# Designing a nanobody against Protein MIX23

The target is Protein MIX23 from Strongyloididae, possibly just one domain of it.

Target sequence: MSSVPVNCLDFQSFENALEKLRKNDDKVIFRLNCEIPTKSFSMKNNDVSSICSQIENEFKKLQQERYNIIERCLDENKKMYNDLSSKDSSNYELKNILNRIRLIKREKSVEEVIESQTQKLMSERCKKELYK

Starting nanobody, numbered sequentially like the target: QVQLVESGGGLVQSGDSLRLSCTASGRSISNALVGWYRQAPGKRRELVADINSRGRPNYADSVKGRFTISRDNTKDTVYLQMNSLKPEDTAVYYCNADDFEEGLEYWGKGTQVTVSS

Here is the predicted structure of the unmutated complex.
């Protein structure tokens, strides 16, 4: 469970938390490499299927955690923009929020690339068609 | 896709007035923060004025009292009325729209304003 504190109104805080969560994929990749070696693939189909299903579920769980933080921070910044826009706030403050929203949306696009790379990895190591 | 087109630039004399227009095509910019920026040769681009979606303006100190920004959302157009022009106002003027919903920033190609003494 992620317990990294996130201040969504501070992009550096968001970026640091997201980076930390993304590193958790390394543990799952390490498990994949240890349990399904690419060179000596002599495991039974049932064993491979079970392990690959577990690893896919672990990736999905980690990816959902990152998606949840990205969407929460987009929502909080949009709420702040609407709130300050309805007050006598400077256009400079509004522009700063708009810049932050743009940066968070870029991280969402990076997350989509990570998901695609993970799908490719699982297909190559687990013959993805067996688990669809 | 949003395209911004500036118009109204030209060559004028010191003390003259010009009105710049920035018209959007494609998507509406009625919810955008829209601004005019200018860049003189050898200088970095600087904010001249912007106007938020509710019509609240903001001005650079160098243009306060001389320039007025306004918007007409029914025409997707933002105006910059430039009065009492000075040679130091000479620059290419760019329109910028920052689209809250899409998280995208758009720039026009610019219009030249030249103020002779």
């Amino acid at each position: 469970m992620s317990s990294v504190p996130v201040n969504c109104l501070d992009f550096q805080s968001f970026e640091n938390a997201l980076e930390k969560l993304r590193k958790n994929d390394d543990k799952v990749i390490f498990r994949l490499n240890c349990e399904i070696p690419t060179k000596s693939f002599s495991m039974k189909n049932n064993d491979v299927s079970s392990i690959c299903s577990q690893i896919e579920n672990e990736f999905k769980k980690l990816q959902q955690e990152r998606y949840n933080i990205i969407e929460r921070c987009l929502d909080e910044n949009k709420k702040m923009y609407n709130d300050l826009s309805s007050k006598d706030s400077s256009n400079y403050e509004l522009k700063n929020i708009l810049n932050r929203i743009r940066l968070i949306k870029r991280e969402k696009s990076v997350e989509e690339v990570i998901e695609s790379q993970t799908q490719k990895l699982m297909s190559e190591r687990c013959k993805k068609e067996l688990y669809k | 896709q949003v395209q911004l087109v500036e118009s109204g630039g030209g060559l004028v004399q010191s003390g003259d007035s010009l009105r710049l227009s920035c018209t959007a095509s494609g998507r509406s910019i009625s919810n955008a923060l829209v601004g005019w920026y200018r860049q003189a040769p050898g200088k970095r681009r600087e904010l001249v004025a912007d106007i938020n979606s509710r019509g609240r303006p903001n001005y650079a100190d160098s243009v306060k009292g001389r320039f007025t920004i306004s918007r007409d959302n029914t025409k997707d157009t933002v105006y910059l009325q430039m009065n009492s022009l000075k040679p130091e106002d000479t620059a290419v003027y760019y329109c910028n729209a920052d689209d809250f919903e899409e998280g995208l920033e758009y720039w026009g190609k610019g219009t030249q304003v030249t103020v002779s003494s």

All structures and binding effects described here are computed predictions, not laboratory measurements.

## 1. Asp50→Asn

What happens when Asp50, in the nanobody's CDR2, becomes its neutral counterpart, asparagine?

Result: The mutation is predicted to diminish binding sharply. Asp50 rests against the target's Asn91 and hydrogen-bonds to it, whereas the candidate cannot be placed reliably on the target. The two side chains have nearly the same shape, which suggests that the carboxylate itself matters.

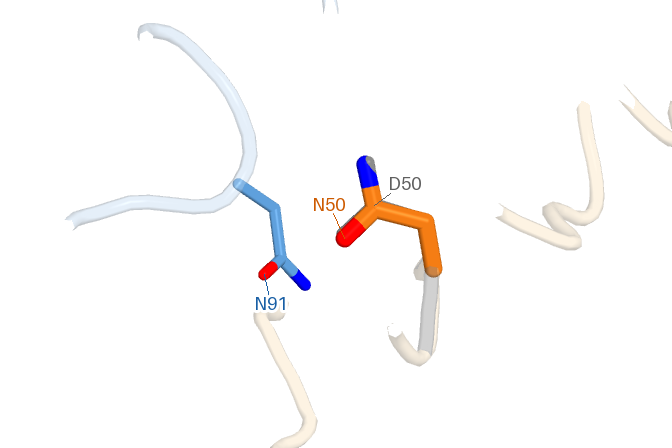
Asp50→Asn beside target Asn91, overlaid on the earlier pose, with the old side chain gray, the new one orange and the target blue. Each close-up shows one of several predicted models, with close polar atoms joined by dashes; some don't hold up in repeat predictions, and the text doesn't count them.

## 2. Asp98→Arg

How does the nanobody respond to a charge reversal in CDR3, Asp98→Arg?

Result: A large predicted loss follows. Asp98 forms salt bridges with the target's Lys95 and Arg102 and lies against its Leu98. With arginine, no dependable binding arrangement emerges, probably because a long, positive side chain is pushed toward two like charges.

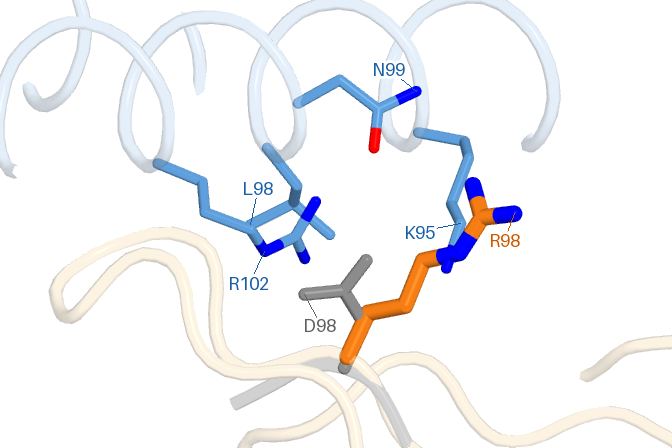
Asp98→Arg overlaid on the earlier pose, with target Lys95, Leu98, Asn99 and Arg102.

## 3. Asp98→Glu and Phe100→Gln

What comes of pairing Asp98→Glu with Phe100→Gln in CDR3?

Result: The pair is computed to be unfavorable. Phe100 lies across the target's Lys78, Tyr81, Asn82, Leu98 and Ile101, a partly hydrophobic patch that glutamine may cover poorly. Glutamate keeps the charge of the nanobody's Asp98 but holds it farther out. The candidate's placement is uncertain, and either mutation could be responsible.

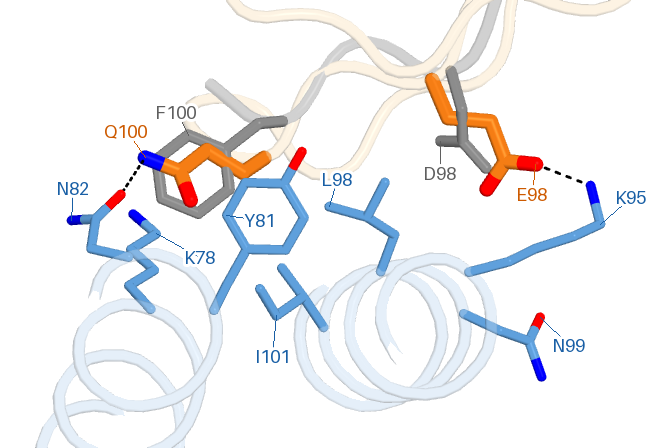
Asp98→Glu and Phe100→Gln with nearby target residues, including Tyr81, Lys95, Leu98 and Ile101.

## 4. Asn58→Asp

What does an extra negative charge in CDR2, from Asn58→Asp, do?

Result: It is predicted to boost binding. Asn58 simply leans on the target's Asn91. Aspartate keeps that contact and adds a hydrogen bond to the backbone of the same residue. A carboxylate is a good acceptor for a backbone NH, which plausibly explains the gain. Asp58 is carried forward into the best design so far.

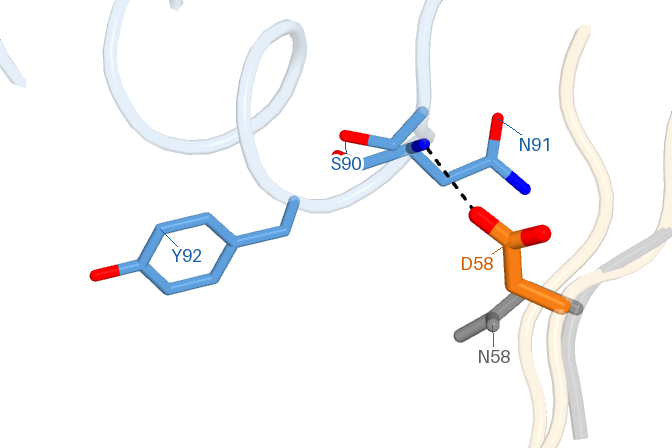
Asn58→Asp beside target Ser90, Asn91 and Tyr92.

## 5. Leu104→Glu

Does it matter if hydrophobic Leu104 in CDR3 becomes glutamate?

Result: Predicted binding is essentially unchanged. Both side chains only graze the target's Arg102, and glutamate forms no salt bridge with it. An opposite charge apparently offers little from this peripheral position, so leucine stays.

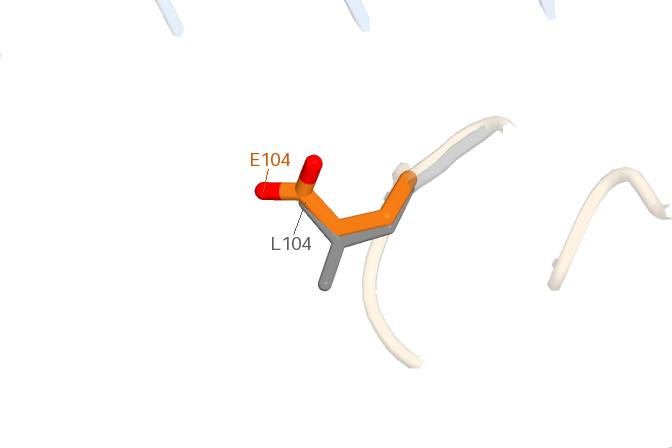
Leu104→Glu, with no target residue near enough to be drawn.

## 6. Leu33→Ser

What if Leu33 in CDR1 shrinks to serine?

Result: This is computed to be strongly unfavorable. Leu33 nestles against the target's Asn91, Lys95 and Leu98, while the serine candidate has no trustworthy pose. Small, polar serine presumably cannot fill the space against the target's leucine and the carbon chain of its lysine.

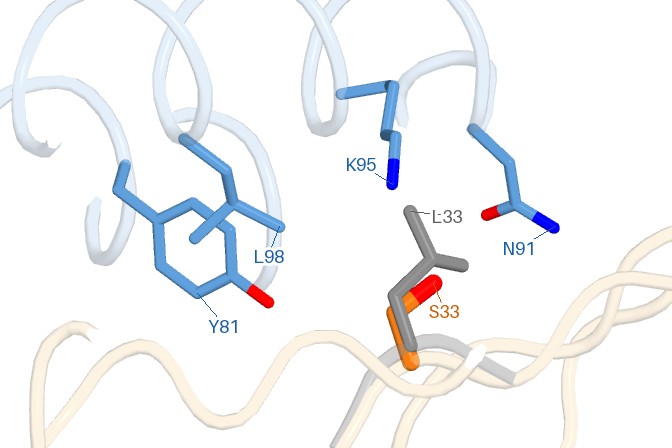
Leu33→Ser overlaid on the earlier pose, with target Tyr81, Asn91, Lys95 and Leu98.

## 7. Gly103→Pro

How does a more rigid CDR3, with Gly103→Pro, compare?

Result: The mutation is computed to be about neutral. Gly103 brushes the target's Arg102 and Lys105, whereas proline makes no lasting contact. Its neighbors adjust: the Phe100 backbone hydrogen-bonds to target Lys105, Glu102 forms a salt bridge with that lysine, and Leu104 settles against target Arg102. In CDR2, Arg56 loses a hydrogen bond to the backbone of target Asp88. These shifts may offset one another, and glycine is retained.

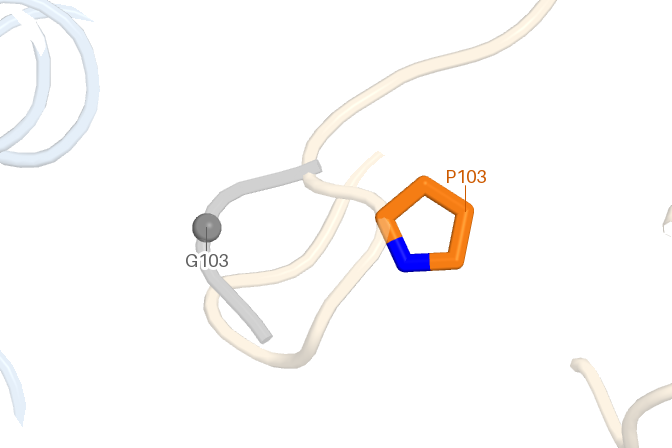
Gly103→Pro, with the earlier nanobody overlaid on the new pose and no target residue near enough to be drawn.

## 8. Asp50→His

What is the effect of placing a ring in CDR2 through Asp50→His?

Result: The predicted loss is large. In the best design so far, Asp50 hydrogen-bonds to the target's Asn91 through both side chain and backbone. With histidine, the complex cannot be modelled with confidence. Histidine and asparagine can both form hydrogen bonds but lack the negative charge, again pointing to the carboxylate.

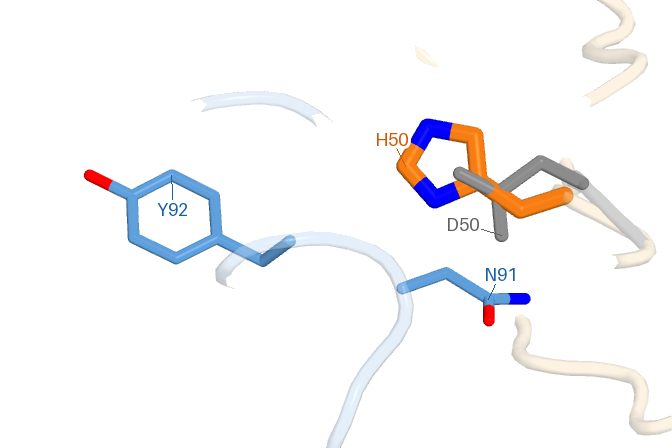
Asp50→His overlaid on the earlier pose, with target Asn91 and Tyr92.

## 9. Pro57→Gln

What follows from exchanging Pro57 in CDR2 for glutamine?

Result: The exchange brings a predicted gain. Either residue has only marginal contact with the target's Asn91, so direct contacts do not explain it. The neighboring Arg56 now rests against target Ser90, perhaps because removing proline lets the loop settle differently. Gln57 joins the best design so far.

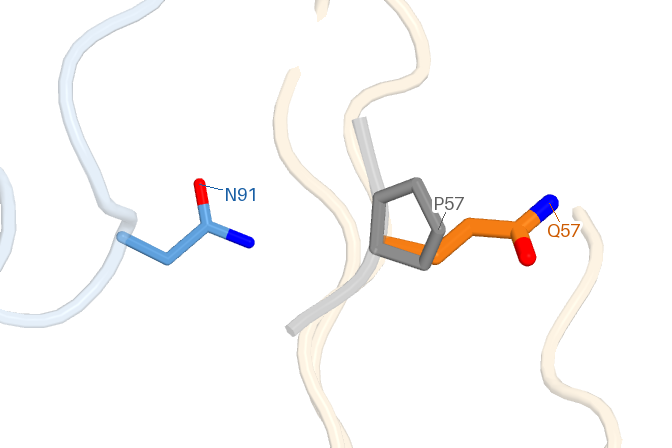
Pro57→Gln near target Asn91.

## 10. Phe100→Tyr and Glu102→Trp

How does CDR3 fare with both Phe100→Tyr and Glu102→Trp?

Result: Together they are computed to be favorable. Tyr100 preserves the ring's contacts with the target's Lys78, Tyr81, Leu98 and Ile101. It also touches and hydrogen-bonds to target Asn82, a natural use for a hydroxyl, and its backbone bonds to target Lys105. Trp102 only skims that lysine, giving up the backbone hydrogen bond that Glu102 made.

Elsewhere, the nanobody's Glu101 gains a salt bridge with target Lys78, and its Arg56 gains contact with target Asp88. Neither mutation can be credited alone, and both are carried forward.

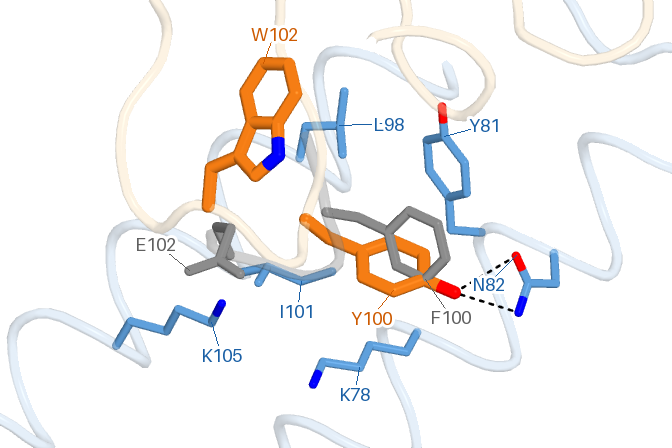
Phe100→Tyr and Glu102→Trp with target Lys78, Tyr81, Asn82, Leu98, Ile101 and Lys105.

## 11. Ala32→Phe

What does a bulkier side chain in CDR1, Ala32→Phe, bring?

Result: It is predicted to diminish binding. Neither alanine nor phenylalanine touches the target consistently. The nanobody's Arg54 gains a hydrogen bond to the backbone of target Ser85, but its Tyr100 loses close contact with target Asn82 and the backbone bond to target Lys105. The added bulk may disturb CDR3 indirectly, so alanine remains.

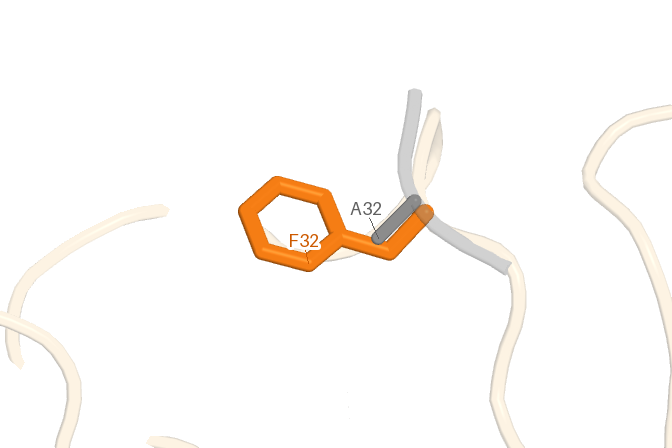
Ala32→Phe, with no target residue near enough to be drawn.

## 12. Trp102→Lys

What happens when the nanobody's Trp102 gives way to lysine?

Result: Predicted binding falls steeply. Both residues make only glancing contact with the target's Lys105. However, the nanobody loses the bond from its Tyr100 backbone to that lysine, along with the salt bridge from its Glu101 to target Lys78. Tryptophan may help shape the loop, or the new positive charge may be unwelcome near the target's lysines.

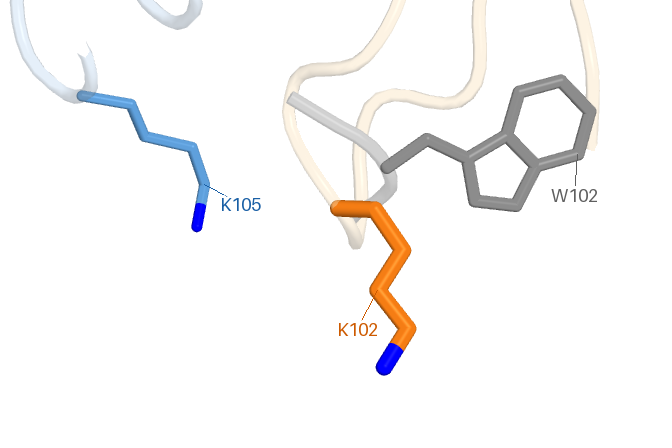
Trp102→Lys near target Lys105.

## 13. Asp98→Gly and Leu104→Glu

What is the net effect of Asp98→Gly together with Leu104→Glu in CDR3?

Result: There is no appreciable predicted change, and neither mutation is kept. Glycine forfeits the salt bridges to the target's Lys95 and Arg102 and scarcely reaches its Leu98. Glu104, like leucine, stays at the fringe of target Arg102. The nanobody's Leu33 gains contact with target Leu94, while its Tyr100 and Glu105 lose close contact with target Leu98 and Arg102, respectively.

The contacts do not explain why so much can go at so little cost. Preserving the loop's net charge may help. The outcome also suggests that Asp98→Arg did more than remove salt bridges.

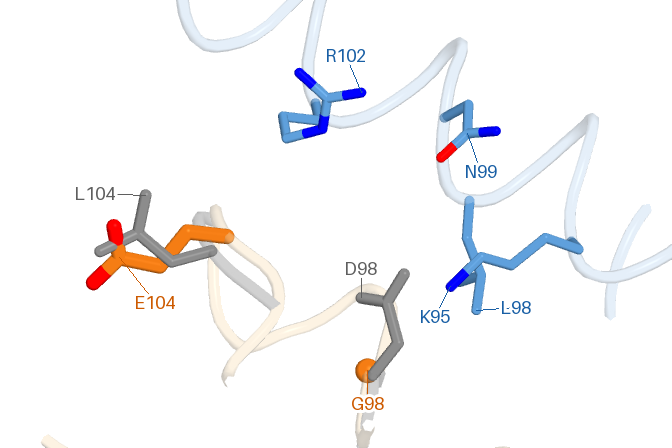
Asp98→Gly and Leu104→Glu with target Lys95, Leu98, Asn99 and Arg102.

## 14. Asp98→Gly and Glu101→Leu

And if Asp98→Gly is combined with Glu101→Leu instead?

Result: This combination gives a predicted loss. Gly98 again lacks both salt bridges. Leu101 hardly meets the target's Lys78, losing the glutamate's salt bridge there and its backbone bond to target Lys105. The nanobody's Arg56 and Tyr100 also loosen from target Asp88 and Leu98, respectively. New hydrogen bonds from its Tyr37 to target Lys95 and its Arg54 to target Ser85 apparently do not compensate.

Comparison with the previous candidate points toward Glu101→Leu, although removing two acids without replacing either could be the real cost.

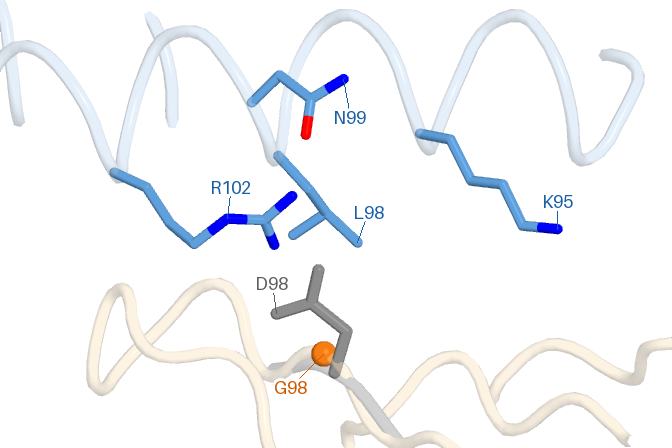
Asp98→Gly with target Lys95, Leu98, Asn99 and Arg102.

## 15. Trp102→Lys and Leu104→Glu

How does Trp102→Lys behave when accompanied by Leu104→Glu?

Result: The pair is computed to be unfavorable, though less so than Trp102→Lys alone. The Lys102 backbone hydrogen-bonds to the target's Lys105, and Glu104 has no persistent contact. Once more, the nanobody's Tyr100 loses its bond to target Lys105 and its Glu101 loses the salt bridge to target Lys78. Tyr100 also slips off target Ile101. The extra acid may partly balance the lysine's charge, but the best design so far stands.

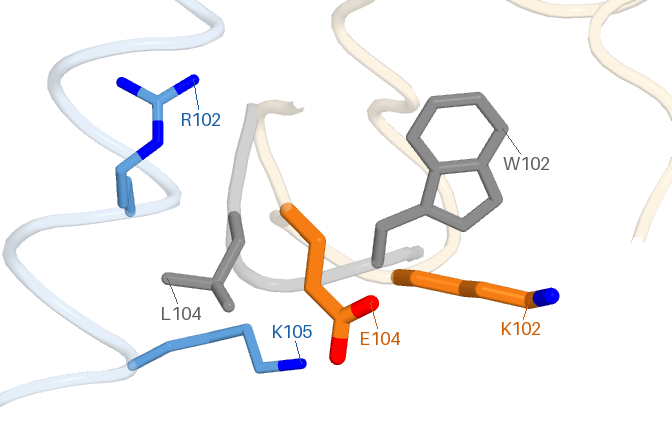
Trp102→Lys and Leu104→Glu with target Arg102 and Lys105.

## 16. Asn52→Leu

What if polar Asn52 in CDR2 becomes leucine, a hydrophobic residue of similar size?

Result: The mutation is predicted to diminish binding greatly. Asn52 hydrogen-bonds to the target's Asn91 and touches its Leu94. Leucine lies against target Ser85 and Leu94 but cannot supply that bond. The nanobody's Leu33 also loses contact with target Asn91, its Asp50 loses the backbone bond to that residue, and its Arg54 draws away from target Ser85. Arg56 gains a bond to the backbone of target Ser89, but the network around target Asn91 seems to matter far more.

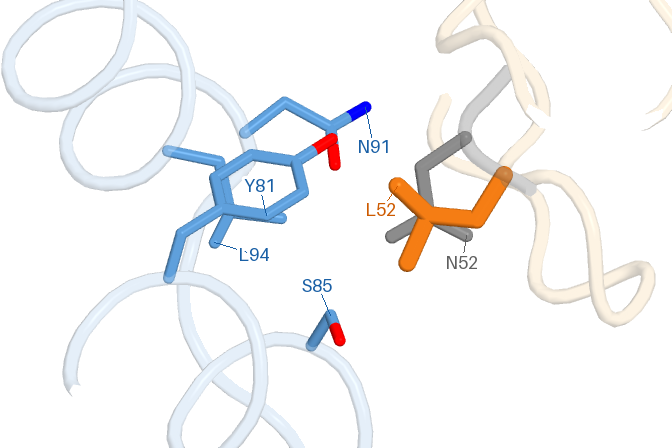
Asn52→Leu with target Tyr81, Ser85, Asn91 and Leu94.

## What this target wants from a binder

The best design overall is candidate 10, carrying Pro57→Gln, Asn58→Asp, Phe100→Tyr and Glu102→Trp. It shows a large predicted gain over the start, and its modelled interface is moderately confident.

Final sequence: QVQLVESGGGLVQSGDSLRLSCTASGRSISNALVGWYRQAPGKRRELVADINSRGRQDYADSVKGRFTISRDNTKDTVYLQMNSLKPEDTAVYYCNADDYEWGLEYWGKGTQVTVSS

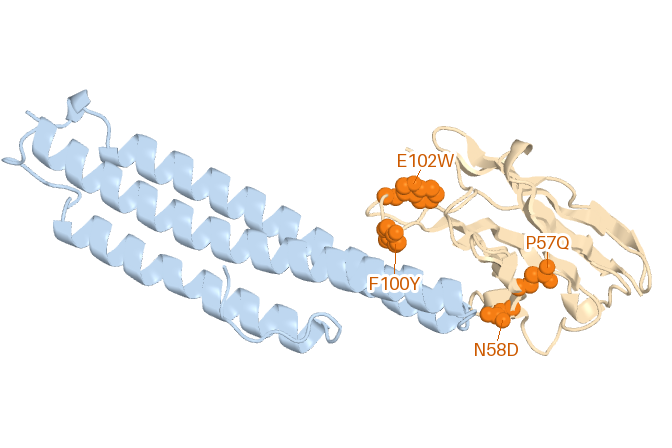
The final complex, with the target pale blue, the nanobody pale orange and the side chains that differ from the start as orange spheres.

The predictions favor a polar network around the target's Asn91, built from the nanobody's Asp50, Asn52 and Asp58, with glutamine preferred to proline at position 57. Beside it, they favor hydrophobic Leu33 against target Lys95 and Leu98. The nanobody's Arg54 and Arg56 cover target Ser85, Ser86 and the Asp88–Ser90 loop, though neither was varied.

In CDR3, the predictions favor an aromatic ring at position 100 over the target's Tyr81, Leu98 and Ile101, best seen as Tyr100 paired with Trp102. Acidic side chains suit the surrounding positive charges: the nanobody's Glu101 meets target Lys78, and its Asp98 and Glu105 face target Lys95 and Arg102, although Asp98 can be spared in at least one combination. Nanobody positions 103 and 104 tolerate the substitutions tried.

The predictions disfavor positive charge at nanobody positions 98 and 102, stripping acids from CDR3 without replacement, bulk at 32, a small polar residue at 33, and loss of either the carboxylate at 50 or the hydrogen-bonding amide at 52.